The target is a bacterial MaoC family dehydratase.

Target sequence: MATRRLPGVGERARSRRSFTAGDVAAFAEVTGDRNPVHLDEEFAAHSGFGARIVHGMLTASLLSCLLGTELPGEGSIYLNQSLAFRAPIFLDEEVEASVEVTAVDVRRRRVTLATRVTKPDGTVAVSGEALILIE

Starting binder: NELGGYEYDIETVQSEEEDDEYIGTVTLYDEDGEEVATFVIEAVFDPEEEEADVIPLALNGKPISEVAPLLKFDDIREYLDVASEVLLEALINQ

Co-folded model of the target and the binder:
């Protein structure tokens, strides 16, 4: 390939989805994170959350999907990700993951992106920053 | 001056700090001679491999950050691809 084009500052990608009880159970099975706040309706009902919540890391995985498949997409190497979990996400609640290019270092082929997961009412459930190497 | 089906004008400026770094301003014209796009592109050029890493800085006089949503459109992406090739060819032939 004669030229390698890096993304420009301000480019964005987003996706929407919800997580079912089945999705959360699969994540618990794969990772071993069986905290009852995610899996046990009665336990979660008596928690500070009041209902079962999606694992914060499962929610954050939507960011990895966007970065690896859309922007910057194929060839992206994840170097760093900061995450702040600001609000719970409940089962079957639709959320929007979004990423935006905020800086590019063309010489080092590094892209910095603002990352977030938001609820339909505008609540920021997850916020953070990703650093990606383009190969 | 034609590449990818477009006539073009190009100017390049080499970085004073990095010998392999360039800023190219590429203007593309359609077959009727009408300007279709002007890109400012930053490139890090590898003369041994005849390759470059490129990033768009501006489109039609506006910083790329102000017009980034336009990069979703197929024709704009095509213009950027052609402009990038024009810049690479110019660097190879300098």
């Amino acid at each position: 390939m004669a030229t390698r084009r890096l993304p420009g500052v301000g480019e964005r990608a987003r996706s929407r989805r919800s997580f079912t009880a089945g999705d959360v159970a699969a994540f618990a099975e794969v990772t071993g994170d069986r905290n009852p706040v995610h899996l046990d309706e009665e336990f979660a009902a008596h928690s500070g959350f009041g209902a079962r919540i999606v694992h914060g890391m499962l929610t954050a995985s939507l960011l990895s999907c966007l970065l690896g498949t859309e922007l910057p997409g194929e060839g992206s190497i994840y170097l760093n990700q900061s995450l702040a979990f600001r609000a719970p996400i409940f089962l079957d609640e639709e959320v929007e993951a979004s990423v935006e290019v905020t800086a590019v270092d063309v010489r080092r082929r590094r892209v910095t992106l603002a990352t977030r997961v938001t609820k339909p009412d505008g609540t920021v459930a997850v916020s953070g920053e990703a650093l990606i190497l383009i190969e | 001056n034609e590449l990818g089906g477009y006539e073009y004008d190009i100017e390049t400026v080499q970085s004073e700090e990095e010998d392999d770094e360039y800023i190219g301003t590429v203007t593309l014209y359609d077959e009727d001679g009408e300007e279709v796009a002007t890109f400012v592109i930053e490139a890090v050029f590898d003369p041994e491999e005849e390759e470059a890493d490129v990033i768009p800085l501006a489109l039609n006089g506006k910083p790329i950050s102000e017009v980034a949503p336009l990069l979703k459109f197929d024709d704009i992406r095509e213009y950027l691809d052609v402009a990038s090739e024009v810049l690479l060819e110019a660097l190879i032939n300098q």

All structures and outcomes here are computed predictions, untested by experiment.

Should we avoid mutating the binder's glutamate 18 to leucine, glutamate 50 to aspartate and proline 56 to lysine?

Prediction: Yes, binding drops sharply, and no reliable pose emerges. In the template, our best design so far, the loop residue Glu18 forms a salt bridge with the target's Arg107, which leucine cannot do. Glu50 and Pro56 only graze the target. The lost charge pair is a plausible cause, but this round cannot separate the mutations.

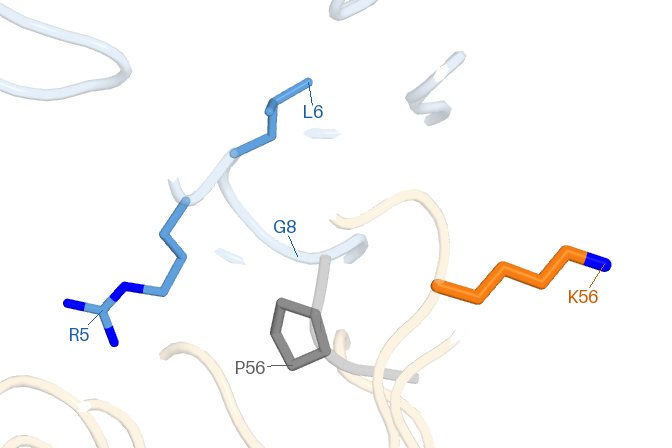
Proline 56 to lysine, overlaid on the template's pose near target Arg5, Leu6 and Gly8, with the old side chain gray, the new one orange and target residues blue. These views use one predicted model apiece and draw its polar contacts as dashes; the text follows the consensus of the predictions, so the two can differ.

How does glutamate 7 to arginine compare with the template?

Prediction: It probably matches it. Position 7, on the binder's first strand, makes no lasting target contact with either side chain, which may be why reversing its charge matters so little.

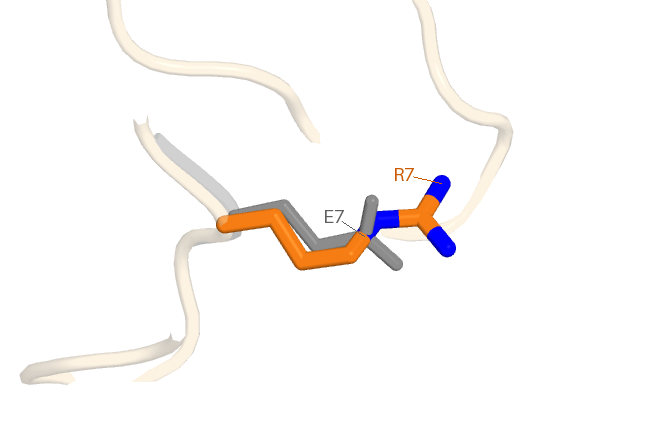
Glutamate 7 to arginine, with no target residue near enough to draw.

Is isoleucine 10 to valine favourable or unfavourable for binding?

Prediction: Neither; it looks neutral. This first-strand position also stays off the interface, and valine keeps the branched, hydrophobic character that suits a strand. The template stands.

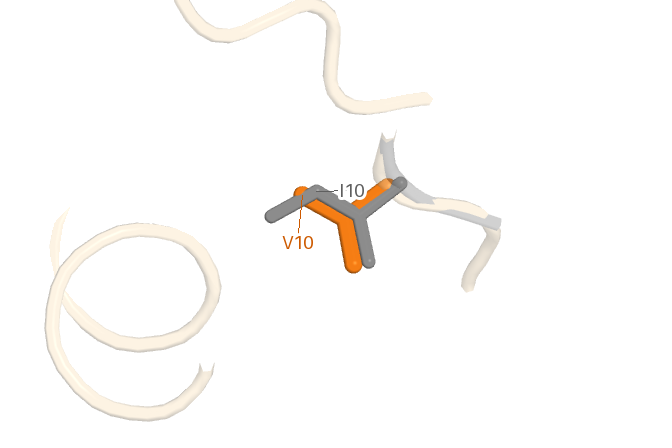
Isoleucine 10 to valine, with no target residue in drawing range.

Would you call valine 54 to glutamate, isoleucine 55 to methionine and leucine 87 to glutamine a gain or a loss?

Prediction: Seemingly a large loss, with no dependable placement. On the binder's fourth strand, Val54 makes backbone hydrogen bonds with target Arg4 and Leu6 and rests against Arg5, while Ile55 meets target Val104 and Val106. Leu87 has no regular target contact. Glutamate favours strands less than valine and may unsettle the pairing, though any of these mutations could contribute.

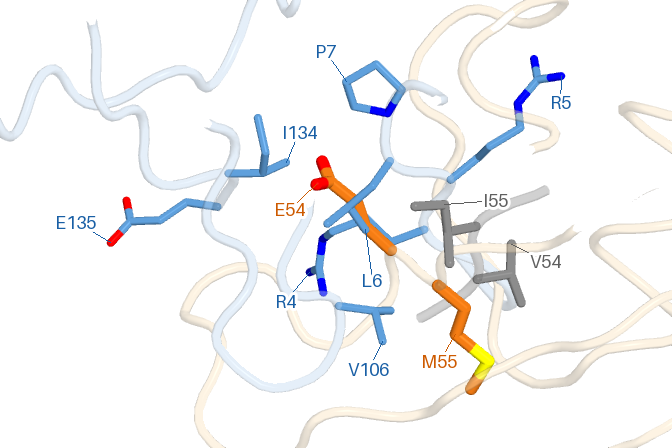
Valine 54 to glutamate and isoleucine 55 to methionine, overlaid on the template's pose near target Arg4, Arg5, Leu6 and Val106.

Now consider isoleucine 64 to methionine. Is it worth making?

Prediction: Not for binding; no change is expected. In the binder's first helix, Ile64 lies against target Gly8, whereas Met64 just brushes Val9. That contact appears dispensable here, and we keep the template.

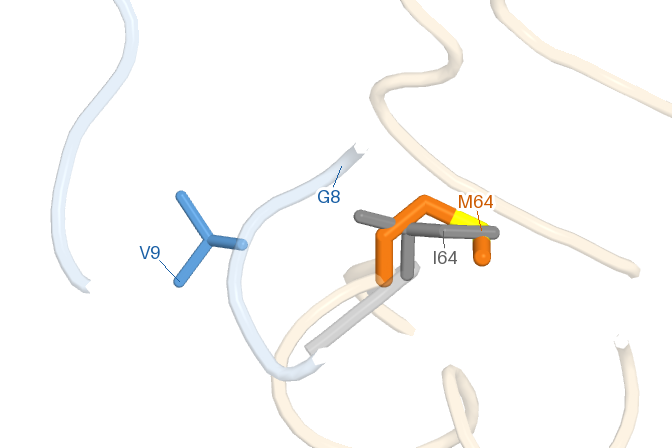
Isoleucine 64 to methionine, beside target Gly8 and Val9.

Up, down or flat: where does binding go with valine 44 to aspartate, glutamate 51 to serine and valine 54 to tyrosine?

Prediction: Down, a long way, leaving the pose uncertain. Val44, on the binder's third strand, sits against target Val106 and Arg107, and Glu51 against target Ala2. Aspartate would put a charge beside a hydrophobic side chain, while tyrosine would add bulk where the backbones pair. Either might be disruptive, but neither is isolated.

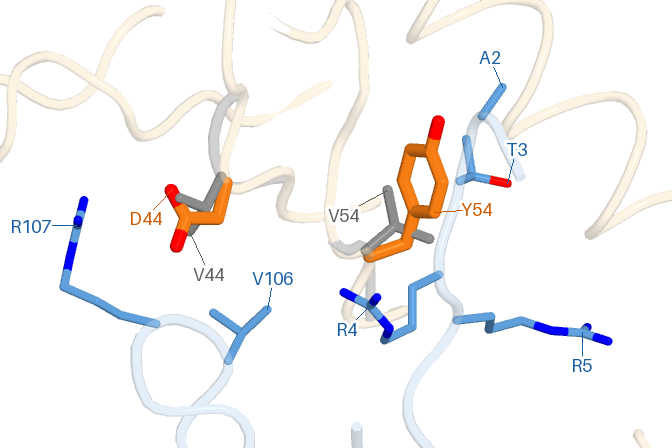
Valine 54 to tyrosine and valine 44 to aspartate, overlaid on the template's pose near target Arg4, Arg5, Val106 and Arg107.

Should valine 44 to alanine be avoided?

Prediction: Yes, binding falls steeply, and the binder finds no convincing pose. Alanine is nonpolar but probably too short to cover target Val106 and Arg107 as valine does, and it supports a strand less well. Losing Val44 could therefore be enough to explain the previous round too.

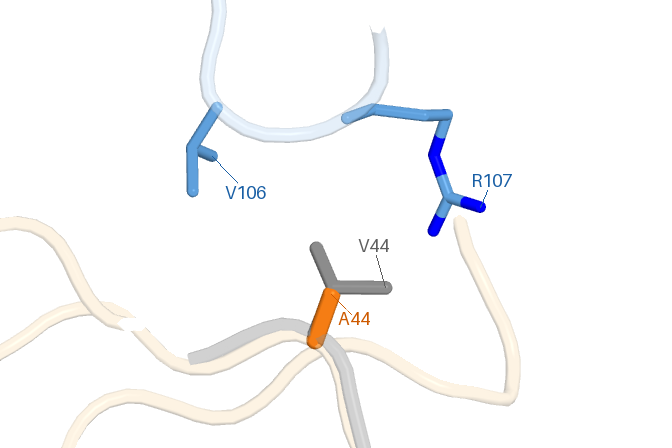
Valine 44 to alanine, overlaid on the template's pose beside target Val106 and Arg107.

How do alanine 52 to asparagine, serine 65 to glutamate and leucine 88 to valine together compare with the template?

Prediction: They probably underperform it by a wide margin, and the placement is unreliable. The template's Ala52 hydrogen-bonds through its backbone to target Ala2 and Arg4. Ser65 touches target Val9, and Leu88, in the second helix, covers target Ala2 and Thr3. Enlarging position 52 while shortening 88 may spoil the fit around the target's N-terminus.

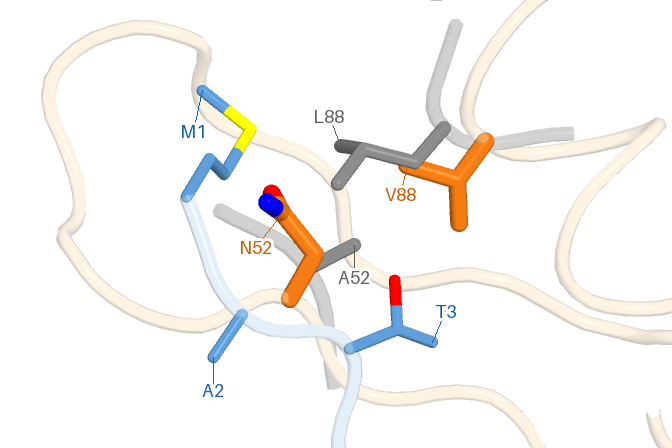
Alanine 52 to asparagine and leucine 88 to valine, near target Met1, Ala2 and Thr3.

Is the combination of glutamate 42 to tyrosine, aspartate 53 to serine and aspartate 81 to phenylalanine favourable or unfavourable?

Prediction: Strongly unfavourable, with no trustworthy pose. The binder's Asp53 pairs with target Arg4 and Arg109, Asp81 pairs with target Arg5, and Glu42 leans on target Val106. Stripping negative charge from a binder that faces so many arginines is a likely problem, although we cannot apportion the blame.

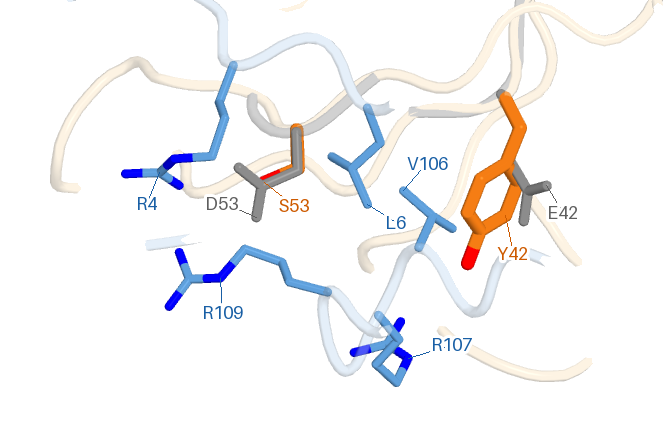
Aspartate 53 to serine and glutamate 42 to tyrosine, overlaid on the template's pose near target Arg4, Val106, Arg107 and Arg109.

In your view, is isoleucine 55 to leucine a gain or a loss?

Prediction: Seemingly a large gain. Leu55 keeps isoleucine's contacts with target Val104 and Val106 and also reaches target Leu6. The side chains are equal in size, but leucine branches farther from the backbone, which apparently fits this hydrophobic patch better. This variant becomes the template.

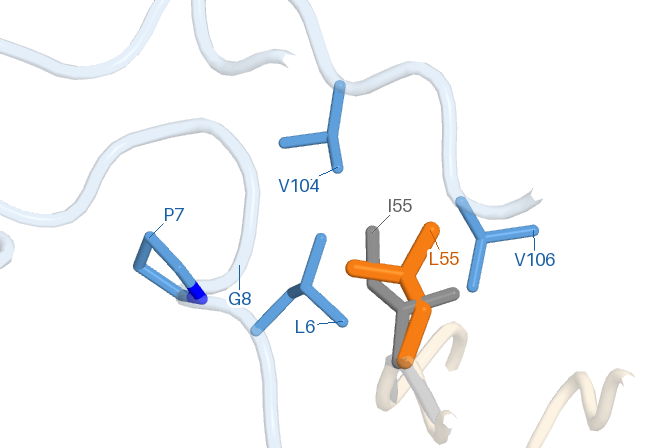
Isoleucine 55 to leucine, among target Leu6, Val104 and Val106.

Suppose we change glutamate 50 to aspartate, leucine 55 to isoleucine and leucine 80 to glutamine. Worth it?

Prediction: Probably not; binding is expected to fall. Back at isoleucine, position 55 loses target Leu6. Asp50 still skims target Ala2, and Gln80 still lies against target Arg5. The binder's Pro56 gains contact with target Gly8, and its Arg77 meets target Arg5 and forms a salt bridge with Glu11, yet these do not compensate. Given the previous round, the reversal at 55 is the likeliest cause.

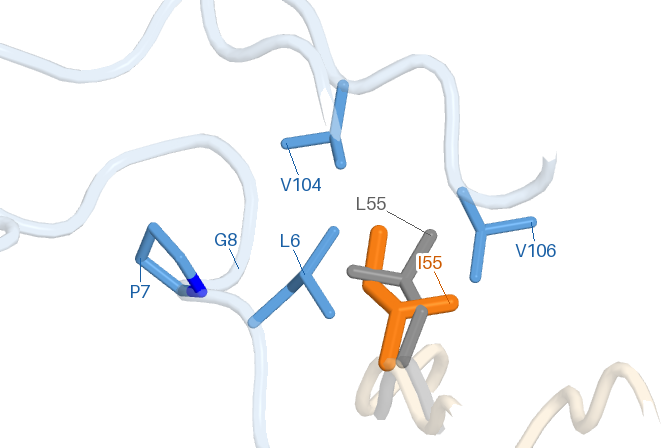
Leucine 55 to isoleucine, among target Leu6, Val104 and Val106.

Does aspartate 81 to glutamate send binding up, down or flat?

Prediction: Flat. The longer side chain, on the binder's second helix, gives up the salt bridge to target Arg5 and only grazes target Met1. That bridge seems not to be essential, at least while the charge remains. The template keeps aspartate.

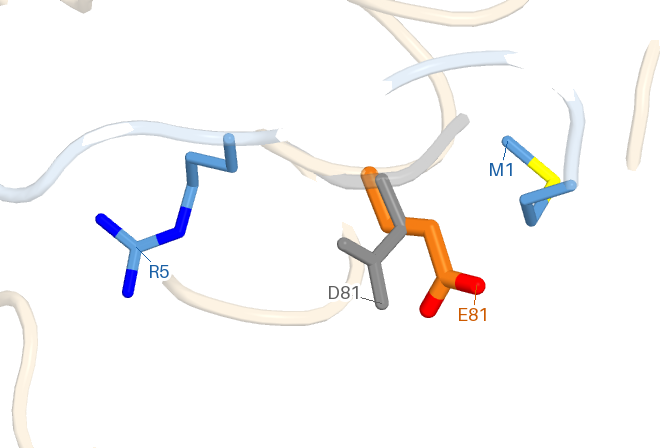
Aspartate 81 to glutamate, near target Met1 and Arg5.

Should we steer clear of aspartate 20 to asparagine, aspartate 81 to methionine and leucine 88 to isoleucine?

Prediction: Yes, binding drops heavily, and no clear pose remains. The binder loses the charges that pair Asp20 with target Arg107 and Asp81 with target Arg5, and changes shape against target Ala2 and Thr3. Weaker charge attraction and poorer packing are both plausible explanations.

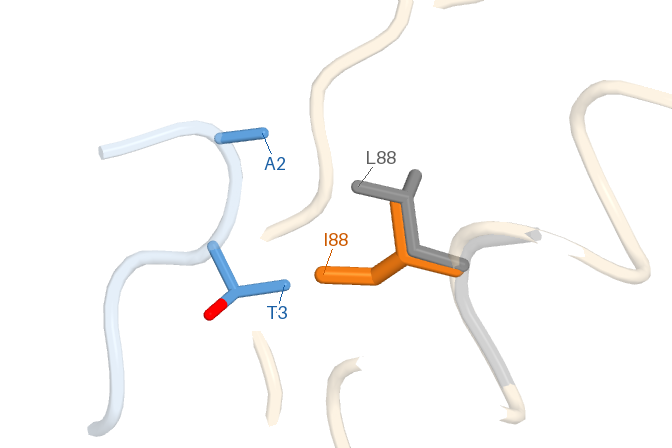
Leucine 88 to isoleucine, overlaid on the template's pose beside target Ala2 and Thr3.

How does alanine 52 to lysine measure up against the template?

Prediction: It probably falls far short, with no settled pose. Lysine could in principle make the same backbone bonds to target Ala2 and Arg4, so the side chain is the suspect. Together with the earlier asparagine variant, this suggests little room for anything larger or more polar than alanine.

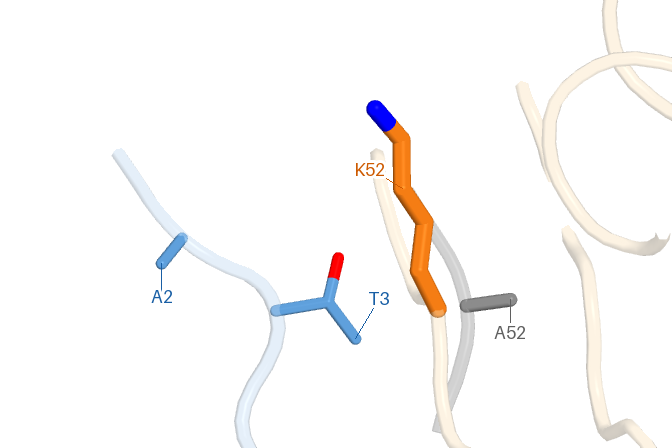
Alanine 52 to lysine, beside target Ala2 and Thr3.

Are glutamate 42 to lysine, glutamate 50 to tyrosine and valine 54 to asparagine, taken together, favourable or unfavourable?

Prediction: Very unfavourable, and the binder cannot be placed with confidence. Lys42 would bring positive charge toward an arginine-rich surface, and Asn54 is a poor strand former where the backbones pair. Glu50 has only a glancing contact with target Ala2 to lose. The individual effects remain unresolved.

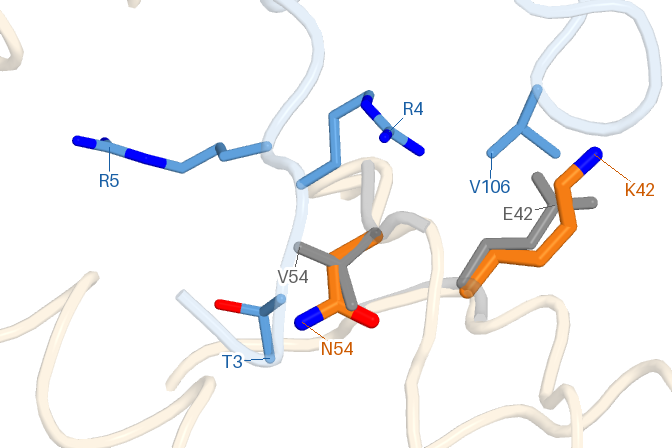
Valine 54 to asparagine and glutamate 42 to lysine, overlaid on the template's pose near target Arg4, Arg5 and Val106.

Would you judge glutamate 42 to histidine a gain or a loss?

Prediction: Seemingly a large loss. His42, on the third strand, still touches target Val106, while elsewhere the binder's Lys72 loses its hydrogen bond to the backbone of target Arg12. The local contacts do not explain the drop. Tyrosine, lysine and histidine at 42 all remove a negative charge and all appear in poorer designs, so that charge may matter.

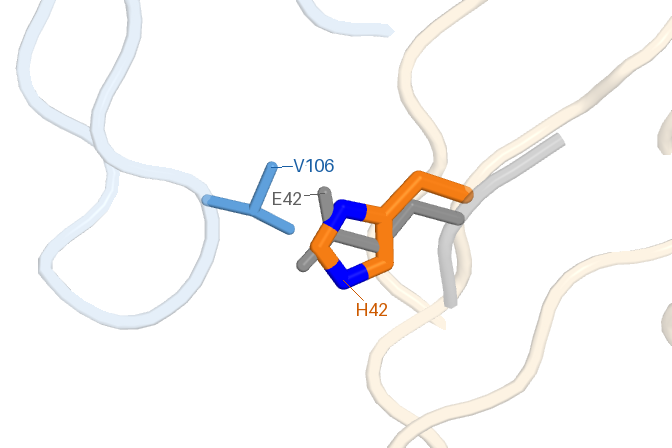
Glutamate 42 to histidine, beside target Val106.

What about isoleucine 64 to methionine, phenylalanine 73 to glutamate and tyrosine 79 to arginine? Are they worth making?

Prediction: Probably, yes; a gain in binding is expected. Met64 rests on target Gly8 as isoleucine does. Position 73, in a loop, and position 79, in the second helix, make no sustained target contact before or after, so the contacts leave the gain unexplained. Met64 alone looks neutral in the earlier template, and no single mutation can take the credit. All three enter the template.

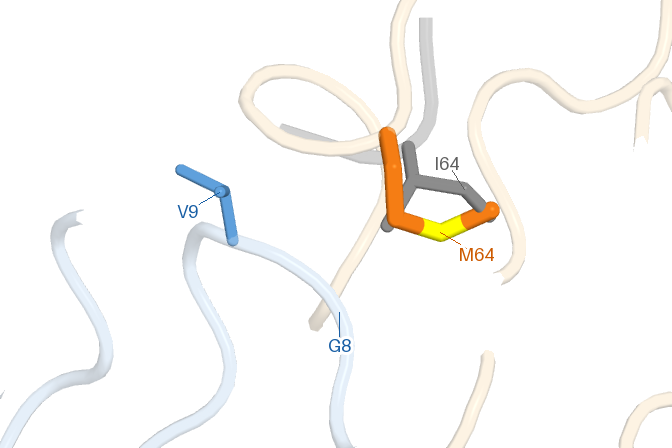
Isoleucine 64 to methionine, near target Gly8 and Val9.

Up, down or flat: what does serine 84 to asparagine do to binding?

Prediction: Flat. On the second helix, Ser84 brushes target Thr3, and asparagine lightly touches Arg5 as well. The binder's Arg77 gains a salt bridge with target Glu11 while its Leu80 loses contact with target Arg5, changes that may offset each other. The template stays.

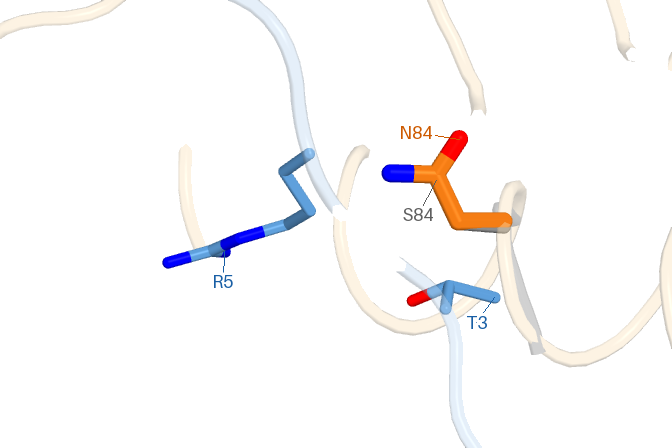
Serine 84 to asparagine, near target Thr3 and Arg5.

The best design overall carries isoleucine 55 to leucine, isoleucine 64 to methionine, phenylalanine 73 to glutamate and tyrosine 79 to arginine. It is predicted to bind far better than the starting binder, with a confidently modelled interface.

Final binder: NELGGYEYDIETVQSEEEDDEYIGTVTLYDEDGEEVATFVIEAVFDPEEEEADVLPLALNGKPMSEVAPLLKEDDIRERLDVASEVLLEALINQ

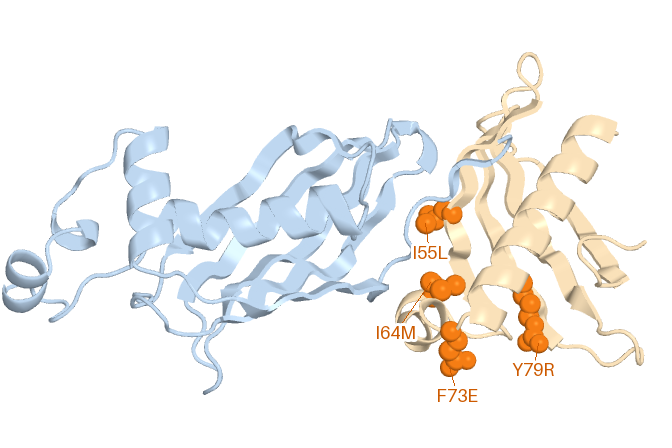
The final complex, with the target pale blue, the binder pale orange and side chains that differ from the start as orange spheres.

So what does this target want? The predictions favour a binder strand that pairs with the target's backbone from Ala2 to Leu6, with a small alanine at binder position 52 and a strand-forming valine at 54. They favour Leu55 against target Leu6, Val104 and Val106, and Val44 against target Val106 and Arg107.

Around this core, they favour keeping the binder acidic: Glu18, Asp20 and Glu21 for target Arg107, Asp53 for target Arg4 and Arg109, and Glu42 beside target Val106. Position 81 accepts either acid, and Leu88 covers target Ala2 and Thr3. The case for positions 18, 20, 53, 54 and 88 rests on contacts and combined mutations, and for 21 on contacts alone. The predictions argue against shrinking Val44, enlarging Ala52, returning to isoleucine at 55 or removing the negative charges that face this arginine-rich surface.